User: The target is a WXG100 family type VII secretion target from Streptomyces: MARRQREQADIEGMKASLLRLENVLGRTRQVTTSMRDQANTLGADWTGAAAGDFNAALNAWLDDCATVERQLEIVTERLRKSTGEHARALTGTGDGAGGPTEGKRTG

The starting antibody Fv, with heavy (H:) and light (L:) chains each numbered sequentially, is: VH: EVQLVESGGGLVKPGGSLKLSCAASGFTFSEYAMSWVRQSPEKRLEWVAEVRSDGSRTYYPDTLTGRFTISRDNAKNTLYLEMTSLRSEDTAMYYCASTAPDTDYWGQGTLVTVSA VL: DIVMTQSPSSLAVSVGEKVTMSCRSSQSLQDLFSPGYNLAWFQQKPGQSPKMLIYWASTRYSGVPDRFTGSGSGTDFTLTISSVQAEDLAVYYCKQFFRLITFGGGTKLEIK

Predicted structure:
């Protein structure tokens, strides 16, 4: 049916968007992890008042990056949940919001 | 009907270890990020751990890093919290809860008492 | 950590009175990807688990009576109960989810 074909296309679009978000999240984590490791190495080798000020600023910046990463993950998790709900609705495995445990809608 | 049922609480001596479990049903567990939240005898609520829906990432408050480990088994619909080096201030009711901002699933809690 | 401060710590009112309680965060809770705020309000009745009343600072959770209203922005948030009922006896907590998760210390509501 045309409606079912549109909904399947929407599900595949949601899955593609999910993969893109996961890729962005993974790359962001690689960068923040690498920078925190470099910050730790720098802190071990460099001392004094200027080093203290720089280390404080760098750690504040890394905390901000972690906040961005965290909120992007929340978006990604919401998309994953929505995608699963739409996919289950298309296959007729449930008819309620919130994930009821009722069986299949089969004739 | 959504249900979260915690177990594994009990009395333990300081320095001891304990592993909590949370059995989930009535929803697609693998699609939900999950947390442990504890409530002290003074009724203060404290979030103590979170795990992504697929188990790939965990989060902890800075004050608890290194002593608690959250994990999940999506095949068994079960969330876990492994606690080590327990202290008297860890005495609390431990709740299993959903994490998403628009979702409000909570268990009944399991009591952990850390006492000599 | 983002510190969440609630006031008052307790209050007592009669049925039918309006109640206002405050939650202040140590930094802005403005969501990075939407115009909303990363703040929720919870009600915990004696012997029960917490229950969500409000999320995104002002959106009522499903099934929550319309006498409960969340408002505020930035660092200052308010929960209002327009006409308190006997069943509203509870401790009320705010929660931020902007960076990790922290709860406020709670406001205990008693009915005279």
């Amino acid at each position: 049916m045309a409606r079912r074909q549109r909904e399947q296309a929407d599900i595949e679009g949601m899955k593609a968007s999910l993969l893109r978000l996961e890729n962005v999240l993974g790359r962001t984590r690689q960068v923040t992890t690498s920078m925190r490791d470099q910050a730790n190495t720098l802190g071990a080798d460099w001392t004094g008042a200027a080093a203290g000020d720089f280390n404080a600023a760098l750690n504040a910046w890394l905390d901000d990056c972690a906040t961005v990463e965290r909120q992007l993950e929340i978006v990604t998790e919401r998309l994953r949940k929505s995608t699963g709900e739409h996919a289950r609705a298309l296959t007729g495995t449930g008819d309620g919001a919130g994930g009821p445990t009722e069986g299949k809608r089969t004739g | 009907e959504v249900q979260l049922v915690e177990s594994g609480g009990g009395l333990v001596k300081p320095g001891g270890s304990l592993k909590l479990s949370c059995a989930a049903s009535g929803f697609t567990f693998s699609e939900y990020a999950m947390s442990w939240v504890r409530q002290s005898p003074e009724k203060r609520l404290e979030w103590v751990a979170e795990v992504r829906s697929d188990g790939s990432r965990t989060y902890y408050p800075d004050t608890l890093t290194g002593r608690f480990t959250i994990s999940r088994d999506n095949a068994k619909n079960t969330l876990y919290l492994e606690m080590t080096s327990l202290r008297s201030e860890d005495t609390a009711m431990y709740y299993c809860a959903s994490t998403a901002p628009d979702t409000d699933y909570w268990g009944q809690g399991t009591l952990v008492t850390v006492s000599a | 950590d983002i510190v969440m401060t609630q006031s008052p710590s307790s209050l007592a009112v009669s049925v039918g009175e309006k109640v206002t309680m405050s939650c202040r965060s140590s930094q802005s809770l403005q969501d990075l990807f939407s115009p909303g705020y990363n703040l929720a309000w919870f009600q915990q009745k004696p012997g029960q688990s917490p229950k969500m009343l409000i999320y995104w600072a002002s959106t009522r959770y499903s099934g929550v009576p319309d006498r409960f209203t969340g408002s505020g922005s930035g660092t200052d948030f308010t929960l209002t109960i327009s006409s308190v009922q006997a069943e509203d006896l509870a401790v009320y907590y705010c929660k931020q989810f902007f960076r990790l998760i922290t709860f406020g210390g709670g406001t205990k509501l008693e009915i005279k």

Model: All structures and outcomes here are computed predictions, untested by experiment.

User: How does predicted binding shift, if at all, with H:Phe27→Thr + H:Arg52→Trp?

Model: It shifts sharply downward, and no reliable bound arrangement emerges. H:Phe27 has no stable target contact, but H:Arg52, in CDR-H2, forms salt bridges with the target's Glu22, Glu73 and Glu77. Tryptophan cannot pair with those acids, a likely cause, although the substitutions are not separated. The starting design remains the incumbent.

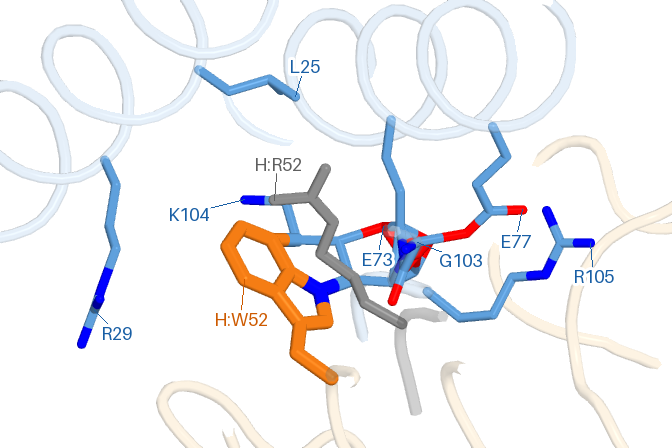
H:Arg52→Trp near target Arg29, Glu73 and Glu77, with the old side chain gray, the new one orange and target residues blue. These views use one predicted model apiece and draw its polar contacts as dashes; a bond that most other predictions lack is treated as absent in the text.

User: Is the binder improved by L:Leu32→Asn?

Model: It appears not; predicted binding barely changes, so the incumbent stays. In CDR-L1, the leucine rests against target Val68 and Gln71, while asparagine makes no lasting contact. The binder repositions, bringing L:Asp31 against Gln71 and L:Phe33 against Val68, which may compensate.

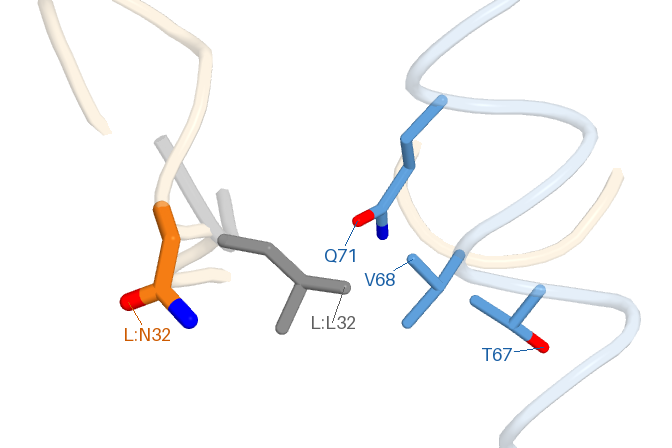
L:Leu32→Asn beside target Thr67, Val68 and Gln71.

User: Would H:Ser53→Lys be considered affinity-maturing?

Model: No, it severely erodes predicted affinity, leaving no trustworthy pose, and is discarded. This CDR-H2 serine hydrogen-bonds to target Glu77 and Arg80. A long, positive lysine probably fits poorly in that space, especially beside an arginine.

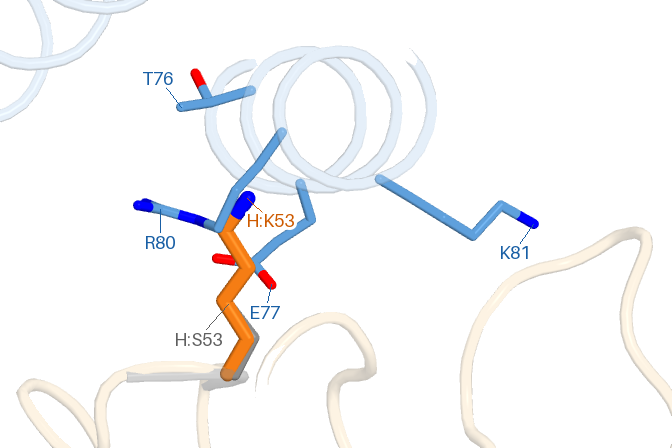
H:Ser53→Lys laid onto the incumbent's pose, with target Glu77, Arg80 and Lys81.

User: Relative to the incumbent, would H:Glu31→Asp + H:Arg52→Tyr be expected to raise or lower binding?

Model: Lower it greatly, most likely, and the pair is dropped. The binder again has no dependable placement. The change shortens H:Glu31, the CDR-H1 salt-bridge partner of target Arg88, and removes the charge of H:Arg52. Either could matter, though both designs with an aromatic at H:52 fare very badly.

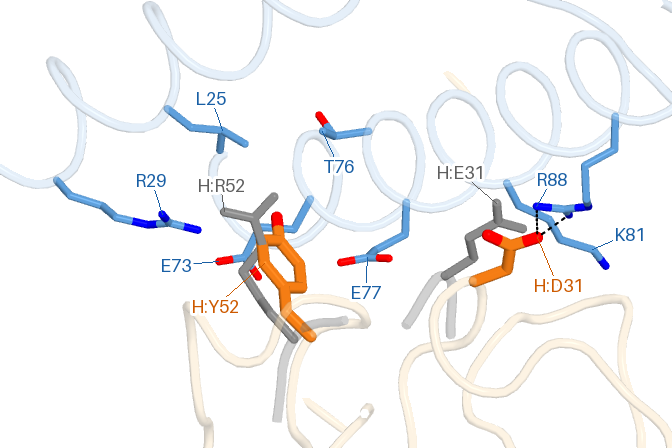
H:Glu31→Asp + H:Arg52→Tyr, with target Glu73, Glu77, Lys81 and Arg88.

User: Does L:Gly36→Glu + L:Phe98→Leu do anything to binding?

Model: Not really; the prediction is neutral and the incumbent stands. Neither residue at L:36 engages the target. In CDR-L3, leucine preserves the phenylalanine's packing against target Thr67 and Gln71 and its backbone hydrogen bond to Gln71, despite a shifted pose. The ring seems dispensable.

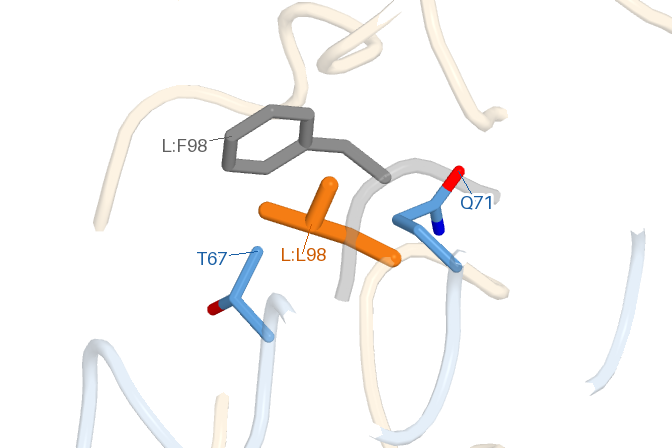
L:Phe98→Leu beside target Thr67 and Gln71.

User: Can you tell me how binding shifts with H:Asp102→Ser?

Model: It shifts steeply downward in the prediction, with no credible complex, so the aspartate stays. That CDR-H3 residue forms a salt bridge with target Lys81, which neutral serine cannot reproduce. It may also help shape the loop.

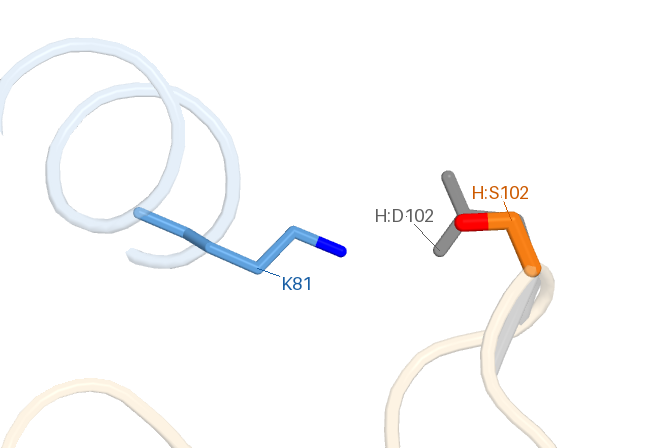
H:Asp102→Ser laid onto the incumbent's pose, with target Lys81.

User: Is the binder improved by H:Arg57→Ser?

Model: It appears so: predicted binding improves, and this design becomes the incumbent. The CDR-H2 arginine presses against target Arg29, positive against positive. Serine removes that pairing and hydrogen-bonds to target Glu73, so relief from repulsion is a plausible explanation. The pose also adjusts, with H:Arg52 moving away from target Glu22 and Arg80 and settling against Glu77.

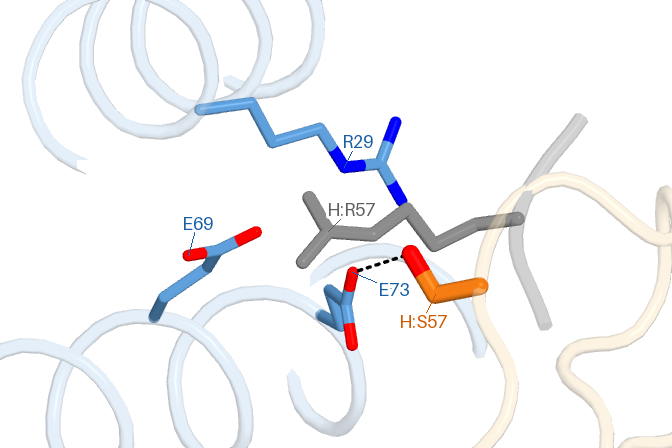
H:Arg57→Ser with target Arg29, Glu69 and Glu73.

User: Would H:Tyr32→Phe + L:Thr59→Gly count as affinity-maturing?

Model: No, predicted affinity erodes, and neither is kept. Phenylalanine lies against target Lys81 in CDR-H1's place of contact, just as tyrosine does, and L:59, in CDR-L2, has no steady contact before or after. The contacts do not explain the decline or show which substitution causes it.

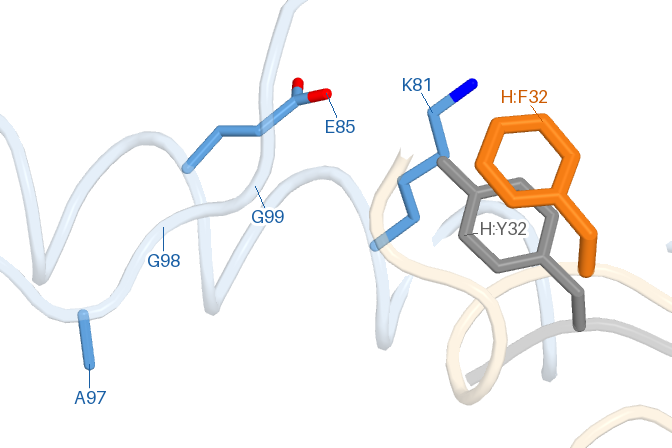
H:Tyr32→Phe near target Lys81 and Glu85.

User: Would H:Asp54→Trp + L:Ser34→Glu be expected to raise or lower binding?

Model: Raise it, most likely, and both enter the incumbent. Neither old residue holds a steady contact at this stage. In CDR-H2, the tryptophan spreads over target Glu22, Glu73, Thr76 and Glu77, whose side-chain carbons offer a surface for its broad ring. In CDR-L1, the glutamate forms a salt bridge with target Arg78. The pose shifts too, adding a backbone hydrogen bond from H:Ala33 to target Glu77. Both substitutions look useful, but their contributions cannot be separated.

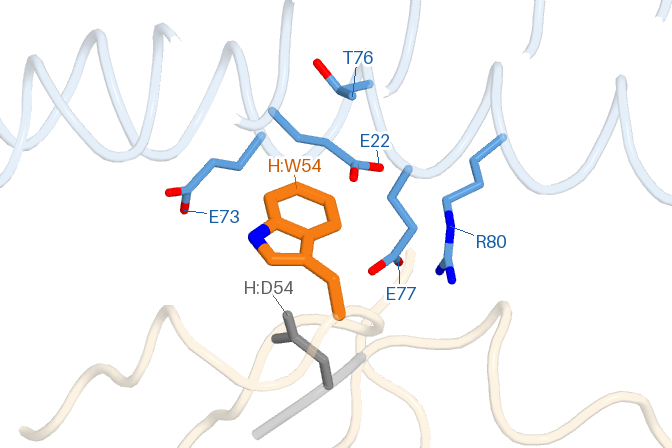
H:Asp54→Trp with target Glu22, Glu73, Thr76, Glu77 and Arg80.

User: Does H:Glu31→Asp on its own do anything to binding?

Model: Yes, it weakens predicted binding and is set aside. Aspartate still touches target Lys81 but loses the salt bridge to Arg88, and H:Thr28 also loses its packing on that arginine. The charge is unchanged, so glutamate's extra reach seems to matter.

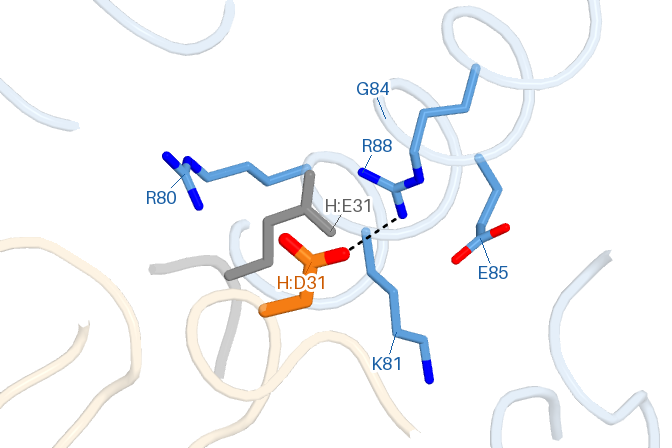
H:Glu31→Asp with target Lys81, Gly84 and Arg88.

User: How does binding shift with H:Asp102→Leu?

Model: Far downward, by the prediction, so the incumbent holds. The aspartate now only grazes target Lys81, whereas leucine packs against Glu77, Arg78 and Lys81. However, the binder moves, and H:Glu31 loses its salt bridge to target Arg88. New contacts need not mean a better design. With serine also faring badly, the aspartate may supply charge or loop geometry that its light contact understates.

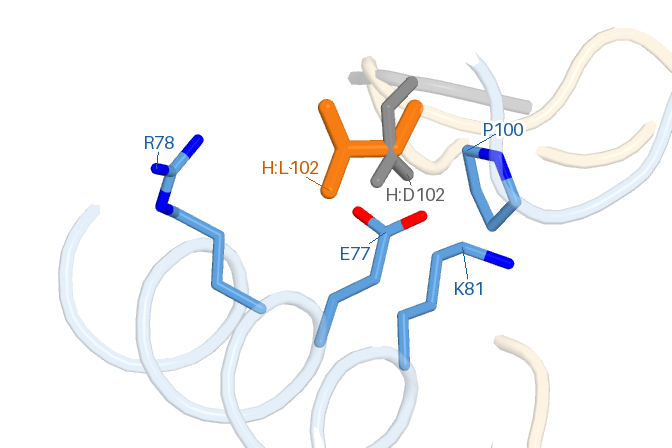
H:Asp102→Leu with the old binder laid onto the new pose, near target Glu77, Arg78 and Lys81.

User: Is the binder improved by H:Ser57→His?

Model: It appears not; the prediction is about level, and serine stays. Histidine keeps the hydrogen bond to target Glu73 and adds packing against Arg29 and Glu73. Since this larger, mostly neutral residue is tolerated, the original arginine's drawback may be its charge more than its bulk.

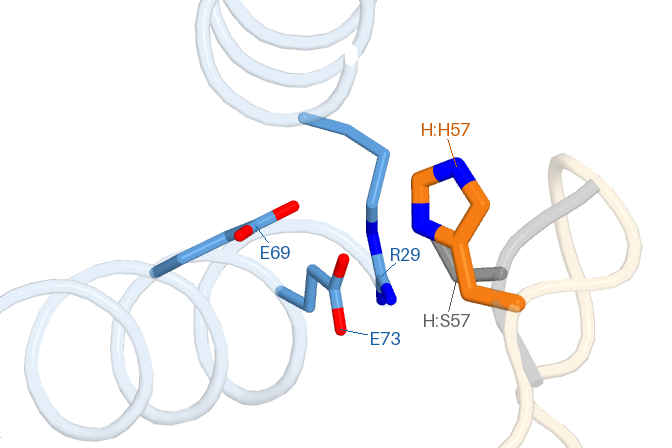
H:Ser57→His with target Arg29, Glu69 and Glu73.

User: Would H:Ser53→Ala + L:Arg99→Ser be affinity-maturing?

Model: No, computed affinity falls, and the pair is not carried forward. Alanine retains the backbone hydrogen bond and packing with target Glu77, but has no hydroxyl to bond with Glu77 and Arg80. In CDR-L3, serine trades the arginine's salt bridge to target Asp63 for a hydrogen bond to Thr67. Either loss could be responsible.

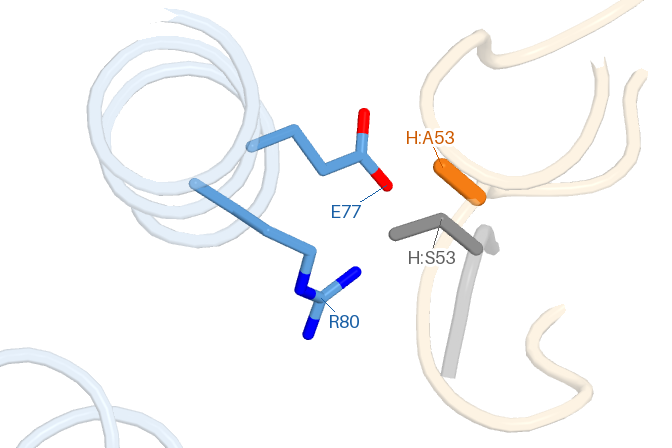
H:Ser53→Ala beside target Glu77 and Arg80.

User: Would H:Thr103→Ser be expected to raise or lower binding?

Model: Neither; it would likely leave binding much the same, so the incumbent remains. This CDR-H3 threonine only brushes target Lys81, and serine has no persistent contact. The missing methyl group seems to contribute little.

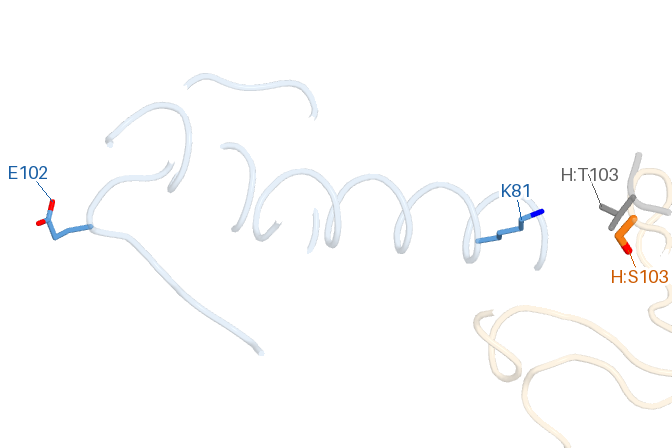
H:Thr103→Ser near target Lys81.

User: Does H:Tyr59→Phe do anything to binding?

Model: Yes, it is predicted to weaken it, and is not adopted. The CDR-H2 tyrosine hydrogen-bonds to target Arg29 and Glu73 and packs against them and Arg70. Without the hydroxyl, only the Arg70 packing survives, suggesting that this position needs a polar group.

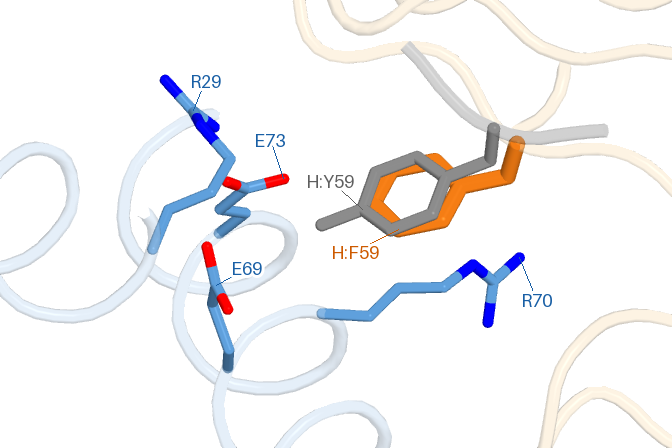
H:Tyr59→Phe with target Arg29, Arg70 and Glu73.

User: How does binding shift, if at all, with L:Ile101→Val?

Model: It does not shift appreciably in the prediction, and isoleucine stays. Both side chains sit at the fringe of the interface in CDR-L3, scarcely reaching target Arg70, so trimming a carbon probably costs little.

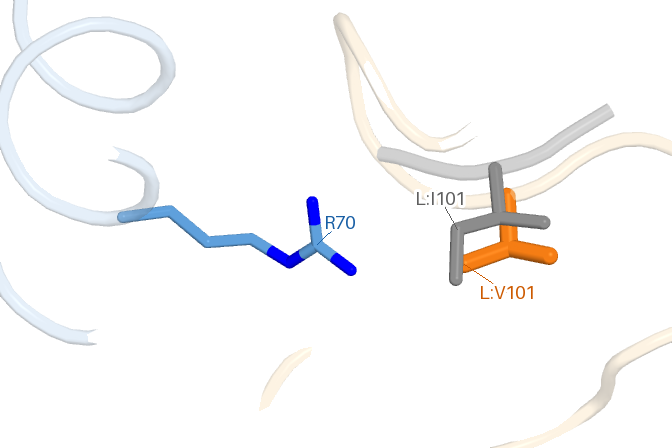
L:Ile101→Val near target Arg70.

User: Is the binder improved by H:Tyr59→His?

Model: It appears so: predicted binding rises, making this the incumbent. Histidine keeps the hydrogen bonds to target Arg29 and Glu73 and the packing on Arg70, while H:Tyr32 gains a hydrogen bond to target Lys81. Histidine and phenylalanine both give up packing on Arg29 and Glu73, so the hydrogen bonds probably distinguish them. Why histidine surpasses tyrosine is less clear from the contacts.

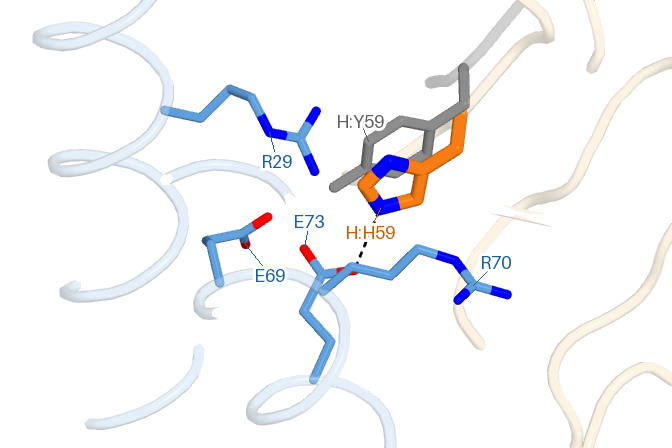
H:Tyr59→His with target Arg29, Arg70 and Glu73.

User: Would H:Tyr32→Ala be considered affinity-maturing?

Model: No, predicted affinity stays roughly flat, and tyrosine is retained. Alanine gives up the hydrogen bond and packing with target Lys81 and makes only glancing contact with Glu77. Those tyrosine contacts therefore look dispensable here, which cautions against blaming phenylalanine alone for the earlier decline with L:Thr59→Gly.

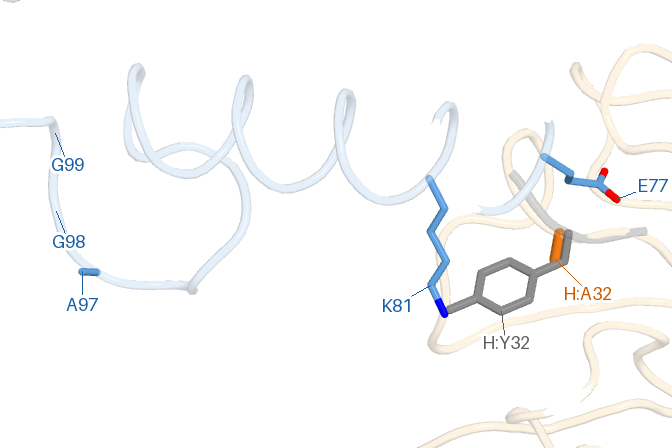
H:Tyr32→Ala near target Glu77 and Lys81.

User: Which design is best overall?

Model: The one carrying H:Asp54→Trp + H:Arg57→Ser + H:Tyr59→His + L:Ser34→Glu. It is predicted to bind far better than the start, with a confidently modelled interface.

Its sequence is: VH: EVQLVESGGGLVKPGGSLKLSCAASGFTFSEYAMSWVRQSPEKRLEWVAEVRSWGSSTHYPDTLTGRFTISRDNAKNTLYLEMTSLRSEDTAMYYCASTAPDTDYWGQGTLVTVSA VL: DIVMTQSPSSLAVSVGEKVTMSCRSSQSLQDLFEPGYNLAWFQQKPGQSPKMLIYWASTRYSGVPDRFTGSGSGTDFTLTISSVQAEDLAVYYCKQFFRLITFGGGTKLEIK

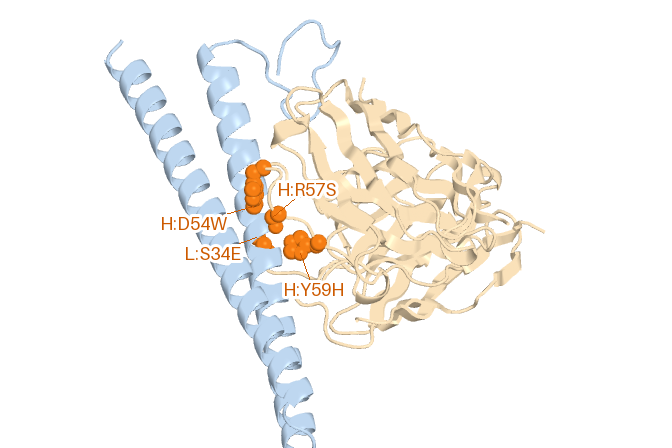
The whole final complex, with the target pale blue, the binder pale orange and side chains that differ from the start as orange spheres.

User: What does this target want from a binder?

Model: The predictions favor a CDR-H2 that matches the mixed charges around the target's helical Arg29, Glu73, Glu77 and Arg80. That means arginine at H:52 for Glu77, a small hydroxyl-bearing residue at H:53 for Glu77 and Arg80, serine or histidine at H:57, and a hydrogen-bonding ring at H:59, preferably histidine. Tryptophan at H:54 for packing and glutamate at L:34 for target Arg78 are favored as a pair.

Beyond that loop, the predictions favor glutamate at H:31, long enough to reach target Arg88, and aspartate at H:102, near target Lys81. The light chain covers target Thr67 to Leu72 and seems more forgiving, tolerating the substitutions tried at L:32, L:98 and L:101.

They disfavor a positive charge against target Arg29, lysine at H:53, a ring without a polar group at H:59, and shortening H:Glu31 or replacing H:Asp102. Aromatics at H:52 also look best avoided, though they appear only alongside other substitutions.